Researcher: The target is an Arm repeat superfamily protein from flowering plants (Mesangiospermae), possibly a single domain of it, and the binder is an antibody Fv.

Target sequence: MIMVQPDSIPLNQVLPVFLKVLPLKEDHEESLAVYGCICNLVLSSNPQILSLVPELVNLVAQVVVSPAETPEVKALVGRLFSHLISLYGHQMQPILSNLSPAHANALAVFAPKS

Starting design: VH: QVQLVQSGAEVKKPGSSVKVSCKASGGTVSNYEISWVRQAPGQGLEWMGWIWSKFRVKNYAQKFQGRVIITADESSNTAYMELNSLKSEDTAVYYCAKSANYGPDDDDEIDEDDFEIWGQGTMVTVSS VL: DIVLTQTPLSLPVSLGDQASISCRSSQSVKDFFGNNLLHWYLQKPGQSPKLLIYKASNRASGVPDRFSGSGSGTDFTLKISRVEAEDLGVYFCSQDRGGKGYTFGAGTKLELK

The predicted pose of the binder on its target:
């Protein structure tokens, strides 16, 4: 899928559509591969993904609260959240302020340790 | 309705430290981004730093890096700002403020409970 | 390091006058959503600042409609259509888009002639 050749795919066209069908509703054995691909794209500092930071936070929130996902998957996406907070700092304030209390509490577990 | 109540005025000597408290009521301090802003007599507003303790994030303005320590204590529902190595130029009113919760869209309205709230200010005077 | 430059620094008026205050930022104040994170405050003597306008053009709750904000990117304006006695004081613009937190304009003192 996208993971095979990320620099040959028009990410600004594909990734928003891909994010709209997530989180996975079924086939949770694919969760590590799917969410790992997204983490790799973000960690590559791709400018195209940066405009999608609000959608990424919403996705991570939904995954970490899902009873269908394993602790391993939740830790993976939690590291993405920790990375986003570390990278953007105060700029995250509008995104974090609009989280439901349940999502905010769940994501806070994954905030960077000082 | 959230309120922020600050500790009382202080008179300090140069070289000492001050720790100003900011107690929240009507809400939980860890849920908020709390900023510290000061205003010297007759001068404008100067941002010092902020904390959002739920997410363990804080940042200091470069001017105060190394002299300011901003903390929050959830058990007492209180944020603190400590300024070390005081100078006469540090004489100012010190405010704490809770950031507003602005929506993601340009035209989103915000609830009154989500508005920016300021403490009443704490006068700190540094004199020999 | 976003610098906000307000003009004028002092604005003498008569009651009933229209007033206009400018705030120019050294960099764009747009966030991830395209919102202009530029806000206007009024500070009366002995009081903490009070929010008037948020995100460039939105009036805070309880703010009369004679106050309006406009602008985008780097150039912003606060207008008061008919100045009343309760409007006197110092107006500040602020921004919170920068990665290092907030900055404030120097202020504009709205005062009677």
């Amino acid at each position: 899928m996208i993971m095979v050749q990320p620099d040959s795919i028009p990410l600004n066209q594909v990734l928003p559509v891909f994010l709209k069908v997530l989180p996975l509703k079924e086939d949770h054995e694919e969760s590590l591969a799917v969410y790992g691909c997204i983490c790799n794209l973000v960690l590559s500092s791709n400018p195209q993904i940066l405009s999608l930071v609000p959608e990424l936070v919403n996705l991570v929130a939904q995954v970490v609260v899902s009873p269908a996902e394993t602790p391993e998957v939740k830790a993976l996406v939690g590291r993405l959240f920790s990375h986003l907070i570390s990278l953007y700092g105060h700029q995250m304030q509008p995104i974090l302020s609009n989280l439901s209390p349940a999502h905010a509490n769940a994501l806070a577990v994954f905030a960077p340790k000082s | 309705q959230v309120q922020l109540v600050q500790s009382g005025a202080e008179v300090k000597k140069p070289g000492s430290s001050v720790k100003v408290s900011c107690k929240a009521s009507g809400g939980t301090v860890s849920n908020y981004e709390i900023s510290w802003v000061r205003q010297a007599p007759g001068q404008g507003l100067e941002w010092m730093g902020w904390i959002w303790s739920k997410f363990r994030v804080k940042n200091y303005a470069q001017k105060f890096q190394g002299r300011v320590i901003i903390t929050a204590d959830e058990s007492s529902n209180t944020a603190y700002m400590e300024l070390n190595s005081l100078k006469s130029e540090d004489t100012a009113v010190y405010y704490c403020a809770k950031s507003a919760n602005y929506g993601p869209d340009d035209d989103d309205e915000i609830d009154e409970d989500d508005f920016e709230i300021w403490g009443q200010g704490t006068m700190v005077t540094v004199s020999s | 390091d976003i610098v906000l430059t307000q003009t004028p620094l002092s604005l003498p008026v008569s009651l009933g006058d229209q007033a206009s205050i400018s705030c120019r930022s050294s960099q764009s104040v747009k966030d991830f959503f395209g919102n202009n994170l530029l806000h206007w405050y009024l500070q009366k003597p002995g009081q903490s600042p009070k929010l008037l306008i948020y995100k460039a053009s939105n009036r805070a709750s309880g703010v009369p409609d004679r106050f309006s904000g406009s602008g985008s990117g780097t150039d912003f304006t606060l207008k008061i259509s008919r100045v009343e006695a309760e409007d006197l004081g110092v107006y500040f613009c602020s921004q919170d888009r920068g990665g290092k937190g907030y900055t404030f304009g120097a202020g504009t003192k709205l005062e009677l002639k």

Where does the antibody sit?

Modeller: On a mostly helical surface that mixes hydrophobic residues, such as target F81, I85 and I95, with polar ones, such as target H90, Q91 and S97. All structures and binding effects here are computed estimates, untested by experiment. Antibody residues are marked heavy or light and numbered sequentially along each chain.

Researcher: What does heavy V57L, in CDR-H2, do?

Modeller: It is disfavored by the calculation. The valine rests against target I85, whereas the leucine mutant has no reliable binding pose. Leucine is also hydrophobic, but it is longer and branches farther from the backbone, so shape may be the problem.

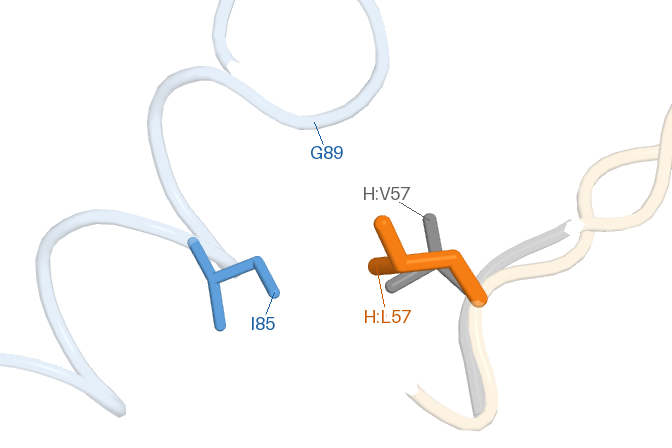
Heavy V57L beside target I85 and G89, with the old side chain gray, the new one orange and target residues blue. Throughout, dashed lines are the polar contacts of just the one model drawn; a bond that most other predictions lack is treated as absent in the text.

Researcher: And heavy N101Y, in CDR-H3?

Modeller: That is predicted to be very harmful. The asparagine lies against target S97 and hydrogen-bonds to its backbone. With tyrosine, the antibody cannot be placed with confidence. A large ring probably cannot reproduce the short reach of that amide.

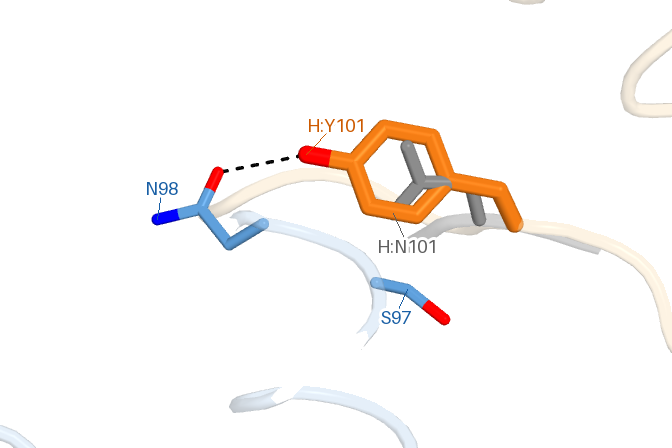
Heavy N101Y beside target S97 and N98.

Researcher: How does heavy F55S, in CDR-H2, fare?

Modeller: The calculation strongly disfavors it. The phenylalanine covers a hydrophobic patch formed by target F81, I85, L96, A104 and A108. The mutant gives no dependable pose, but a small, polar serine would presumably leave much of that patch bare.

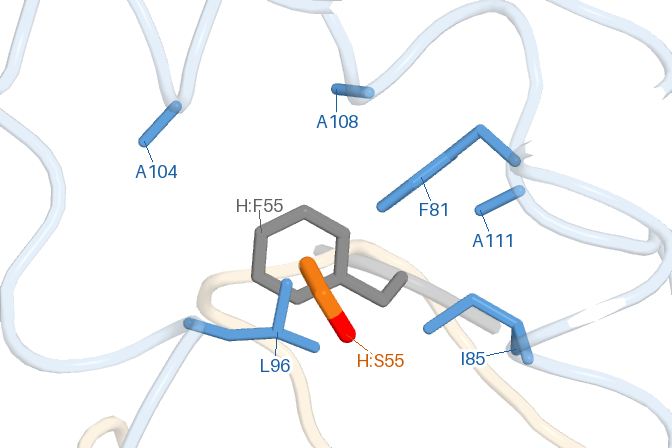
Heavy F55S among target F81, I85, L96, A104, A108 and A111.

Researcher: What about light F32L, in CDR-L1?

Modeller: It is strongly disfavored, so the starting design remains the current lead. The phenylalanine nestles against target Y88, Q91 and I95, and with leucine the pose becomes uncertain. This suggests that the broad, flat ring supplies something hydrophobicity alone does not.

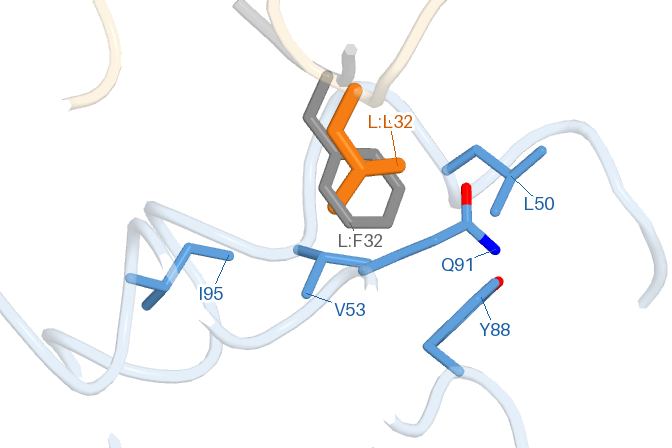
Light F32L near target L50, V53, Y88, Q91 and I95.

Researcher: Back in CDR-H2, what happens with heavy F55H?

Modeller: This substitution is strongly favored, and the mutant becomes the current lead. Histidine stays against target F81 and I85 but gives up target L96, A104 and A108, and the pose shifts. Heavy E33 gains a hydrogen bond to the backbone of target H90, while heavy W50 leaves target H90 and meets target I85 and S86. Hydrogen bonds disappear between heavy K54 and target N105, and between the heavy A100 backbone and target Q93.

Given the serine result, a ring may be needed here, with a smaller, more polar one letting the neighboring residues settle differently. The contacts alone do not explain the size of the gain.

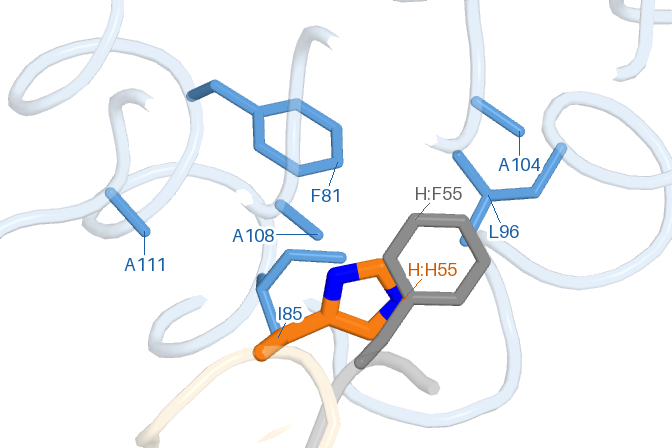
Heavy F55H among target F81, I85, L96, A104, A108 and A111.

Researcher: On that background, what does light L37A in CDR-L1 do?

Modeller: It is predicted to be very harmful. The leucine leans on target Q91, and shortening it to alanine leaves no trustworthy pose. That modest contact hardly accounts for so large an effect; the leucine may also support its own loop.

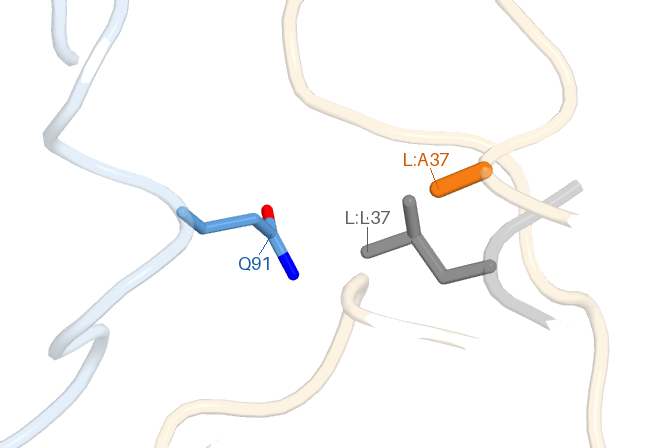
Light L37A beside target Q91.

Researcher: And light D31L, in the same loop?

Modeller: That is predicted to be helpful, and it joins heavy F55H in the current lead. The aspartate only grazes target Q91, whereas leucine sits against target Y88 and Q91. A nonpolar side chain plausibly suits the tyrosine ring better than a carboxylate, which is costly to remove from water. Light D96 also gains a hydrogen bond to target Q91. In exchange, heavy W52 loses contact with target L96, and hydrogen bonds are lost from heavy R56 to the target A108 backbone and from light Y102 to target H90.

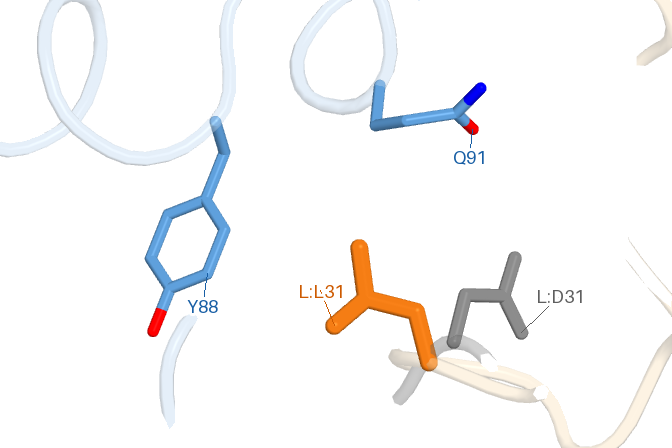
Light D31L beside target Y88 and Q91.

Researcher: What is the prediction for heavy Y102K, in CDR-H3?

Modeller: The calculation disfavors it. The tyrosine has no consistent contact with the target, and lysine merely brushes target S97. Meanwhile, heavy N101 loses its hydrogen bond to that serine, and light F32 parts from target P54. The cost seems indirect, perhaps through a change in loop shape.

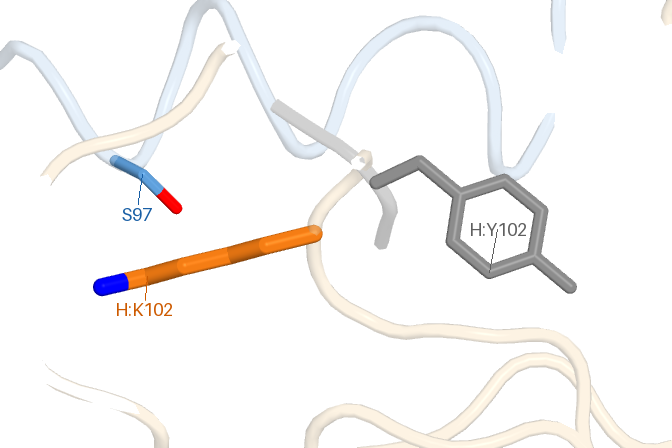
Heavy Y102K near target S97.

Researcher: How about heavy E33K, in CDR-H1?

Modeller: Reversing that charge is predicted to be very harmful. The glutamate lies against target H90 and hydrogen-bonds to its side chain and backbone. The lysine mutant has no reliable placement. Lysine's positively charged tip cannot accept hydrogen bonds, which likely makes it a poor partner here.

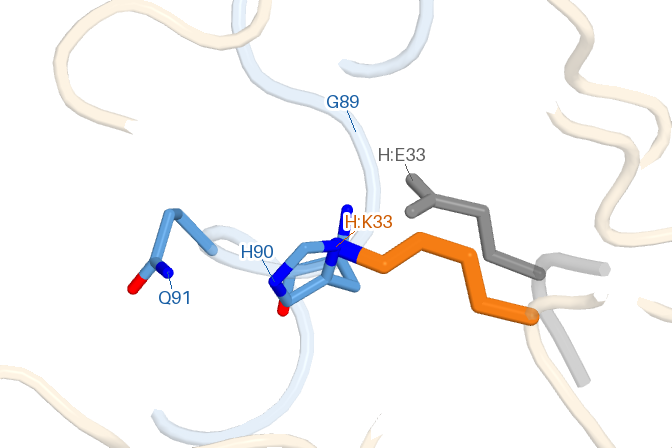
Heavy E33K, laid onto the earlier design's pose, beside target G89, H90 and Q91.

Researcher: And heavy E33A at the same position?

Modeller: It is disfavored, though less severely than lysine. Alanine keeps only a faint contact with target H90, without the glutamate's hydrogen bonds, and light F32 loses touch with target P54. Together, these mutants suggest that removing the carboxylate has a cost and that a long, positive replacement adds to it.

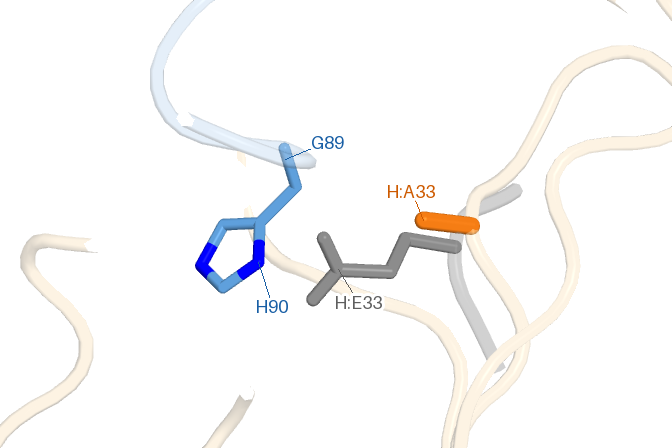
Heavy E33A beside target G89 and H90.

Researcher: What does light F32M, in CDR-L1, give?

Modeller: A mutant that the calculation strongly disfavors. In the current lead, the phenylalanine reaches target V53, P54, Y88, Q91, M92 and I95. Methionine yields no dependable pose. As with leucine, a nonaromatic chain seems unable to replace the rigid ring across this surface.

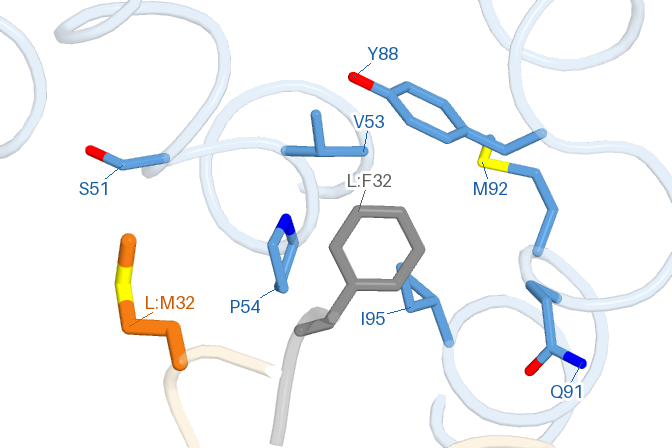
Light F32M, laid onto the earlier design's pose, among target V53, P54, Y88, Q91, M92 and I95.

Researcher: How does heavy W52L, in CDR-H2, compare with the current lead?

Modeller: It is predicted to be harmful. Tryptophan spans target I85, G89, H90 and Q93, while leucine just skims target I85. Heavy W50 also loses target I85, heavy H55 loses target F81, and heavy N101 no longer hydrogen-bonds to target S97. Heavy S99 and light Y102 gain hydrogen bonds to target H90, and heavy P104 meets target N98, but these apparently cannot make up for the broad indole surface.

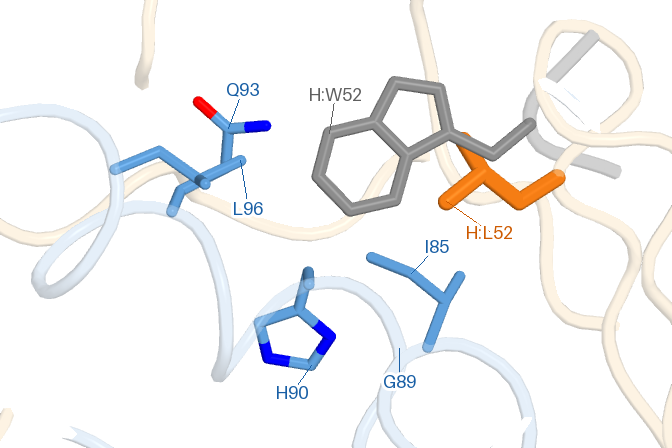
Heavy W52L among target I85, G89, H90, Q93 and L96.

Researcher: What about heavy N101F, in CDR-H3?

Modeller: The calculation disfavors this one. Phenylalanine keeps the asparagine's contact with target Q93 but cannot form its hydrogen bond to target S97. Heavy S99 gains a hydrogen bond to target H90, while light F32 loses target M92. Alongside the earlier tyrosine result, this points to a preference for a compact polar side chain.

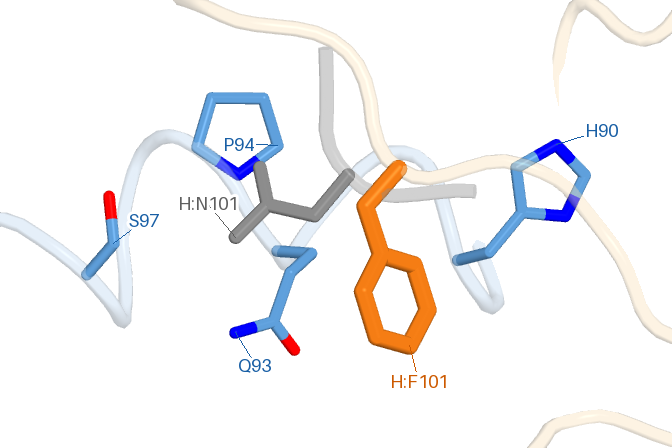
Heavy N101F near target H90, Q93, P94 and S97.

Researcher: And heavy G103E, farther along that loop?

Modeller: It is predicted to be harmful. Glycine makes only glancing contact with target P94. Glutamate forms a hydrogen bond to target S97, and heavy P104 settles against target P94, but heavy N101 loses its own bond to target S97. The new bond therefore replaces an existing one, possibly at the expense of a loop shape that glycine allows.

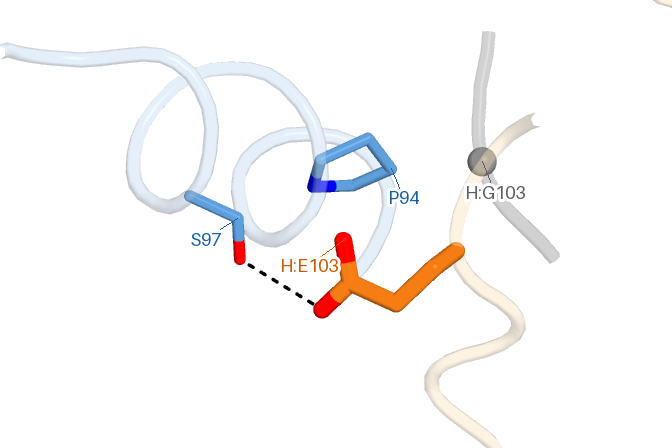
Heavy G103E beside target P94 and S97.

Researcher: What happens with heavy V57F, in CDR-H2?

Modeller: It is strongly disfavored. Phenylalanine retains the valine's contacts with target I85 and S86 and adds target P112, and heavy W52 regains target L96. However, heavy W50, W52 and H55 all lose target I85. Taken with the leucine mutant, this suggests that extra bulk here disturbs how the neighboring rings fit.

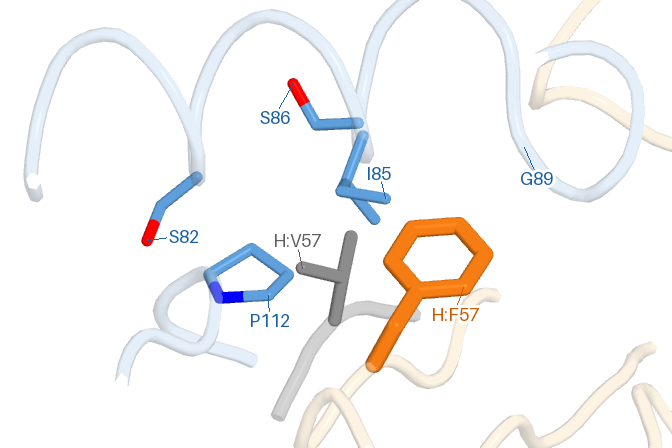
Heavy V57F among target S82, I85, S86, G89 and P112.

Researcher: Which design comes out best overall?

Modeller: The one carrying heavy F55H and light D31L. The calculation strongly favors it over the starting design, and its interface is predicted with confidence.

Final design: VH: QVQLVQSGAEVKKPGSSVKVSCKASGGTVSNYEISWVRQAPGQGLEWMGWIWSKHRVKNYAQKFQGRVIITADESSNTAYMELNSLKSEDTAVYYCAKSANYGPDDDDEIDEDDFEIWGQGTMVTVSS VL: DIVLTQTPLSLPVSLGDQASISCRSSQSVKLFFGNNLLHWYLQKPGQSPKLLIYKASNRASGVPDRFSGSGSGTDFTLKISRVEAEDLGVYFCSQDRGGKGYTFGAGTKLELK

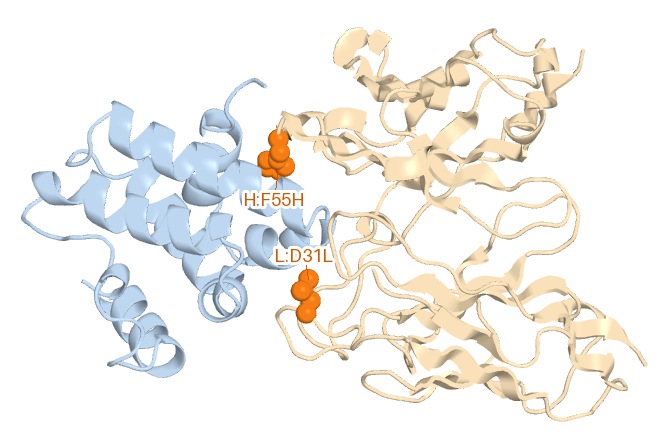
The whole final complex, with the target pale blue, the antibody pale orange, and the side chains from heavy F55H and light D31L as orange spheres.

Researcher: So what does this target want from a binder?

Modeller: Around target I85, the predictions favor a closely fitted group of heavy W50, W52, H55 and V57. They prefer a broad ring at heavy 52, histidine over phenylalanine or serine at heavy 55, and compact valine at heavy 57. Around target Y88, Q91 and I95, they favor aromatic light F32, accompanied by leucines at light 31 and 37.

The polar residues call for matching partners: the carboxylate of heavy E33 for target H90, and the small amide of heavy N101 for target S97. Light D96 also hydrogen-bonds to target H90 and Q91, though, like heavy W50, it is not tested by any mutant.

The predictions argue against nonaromatic replacements at light 32 or heavy 52, larger side chains at heavy 57, rings at heavy 101, trimming light L37 and removing the acid at heavy 33. They also favor keeping heavy Y102 and G103 over the charged replacements tried, even though those residues have little direct contact with the target.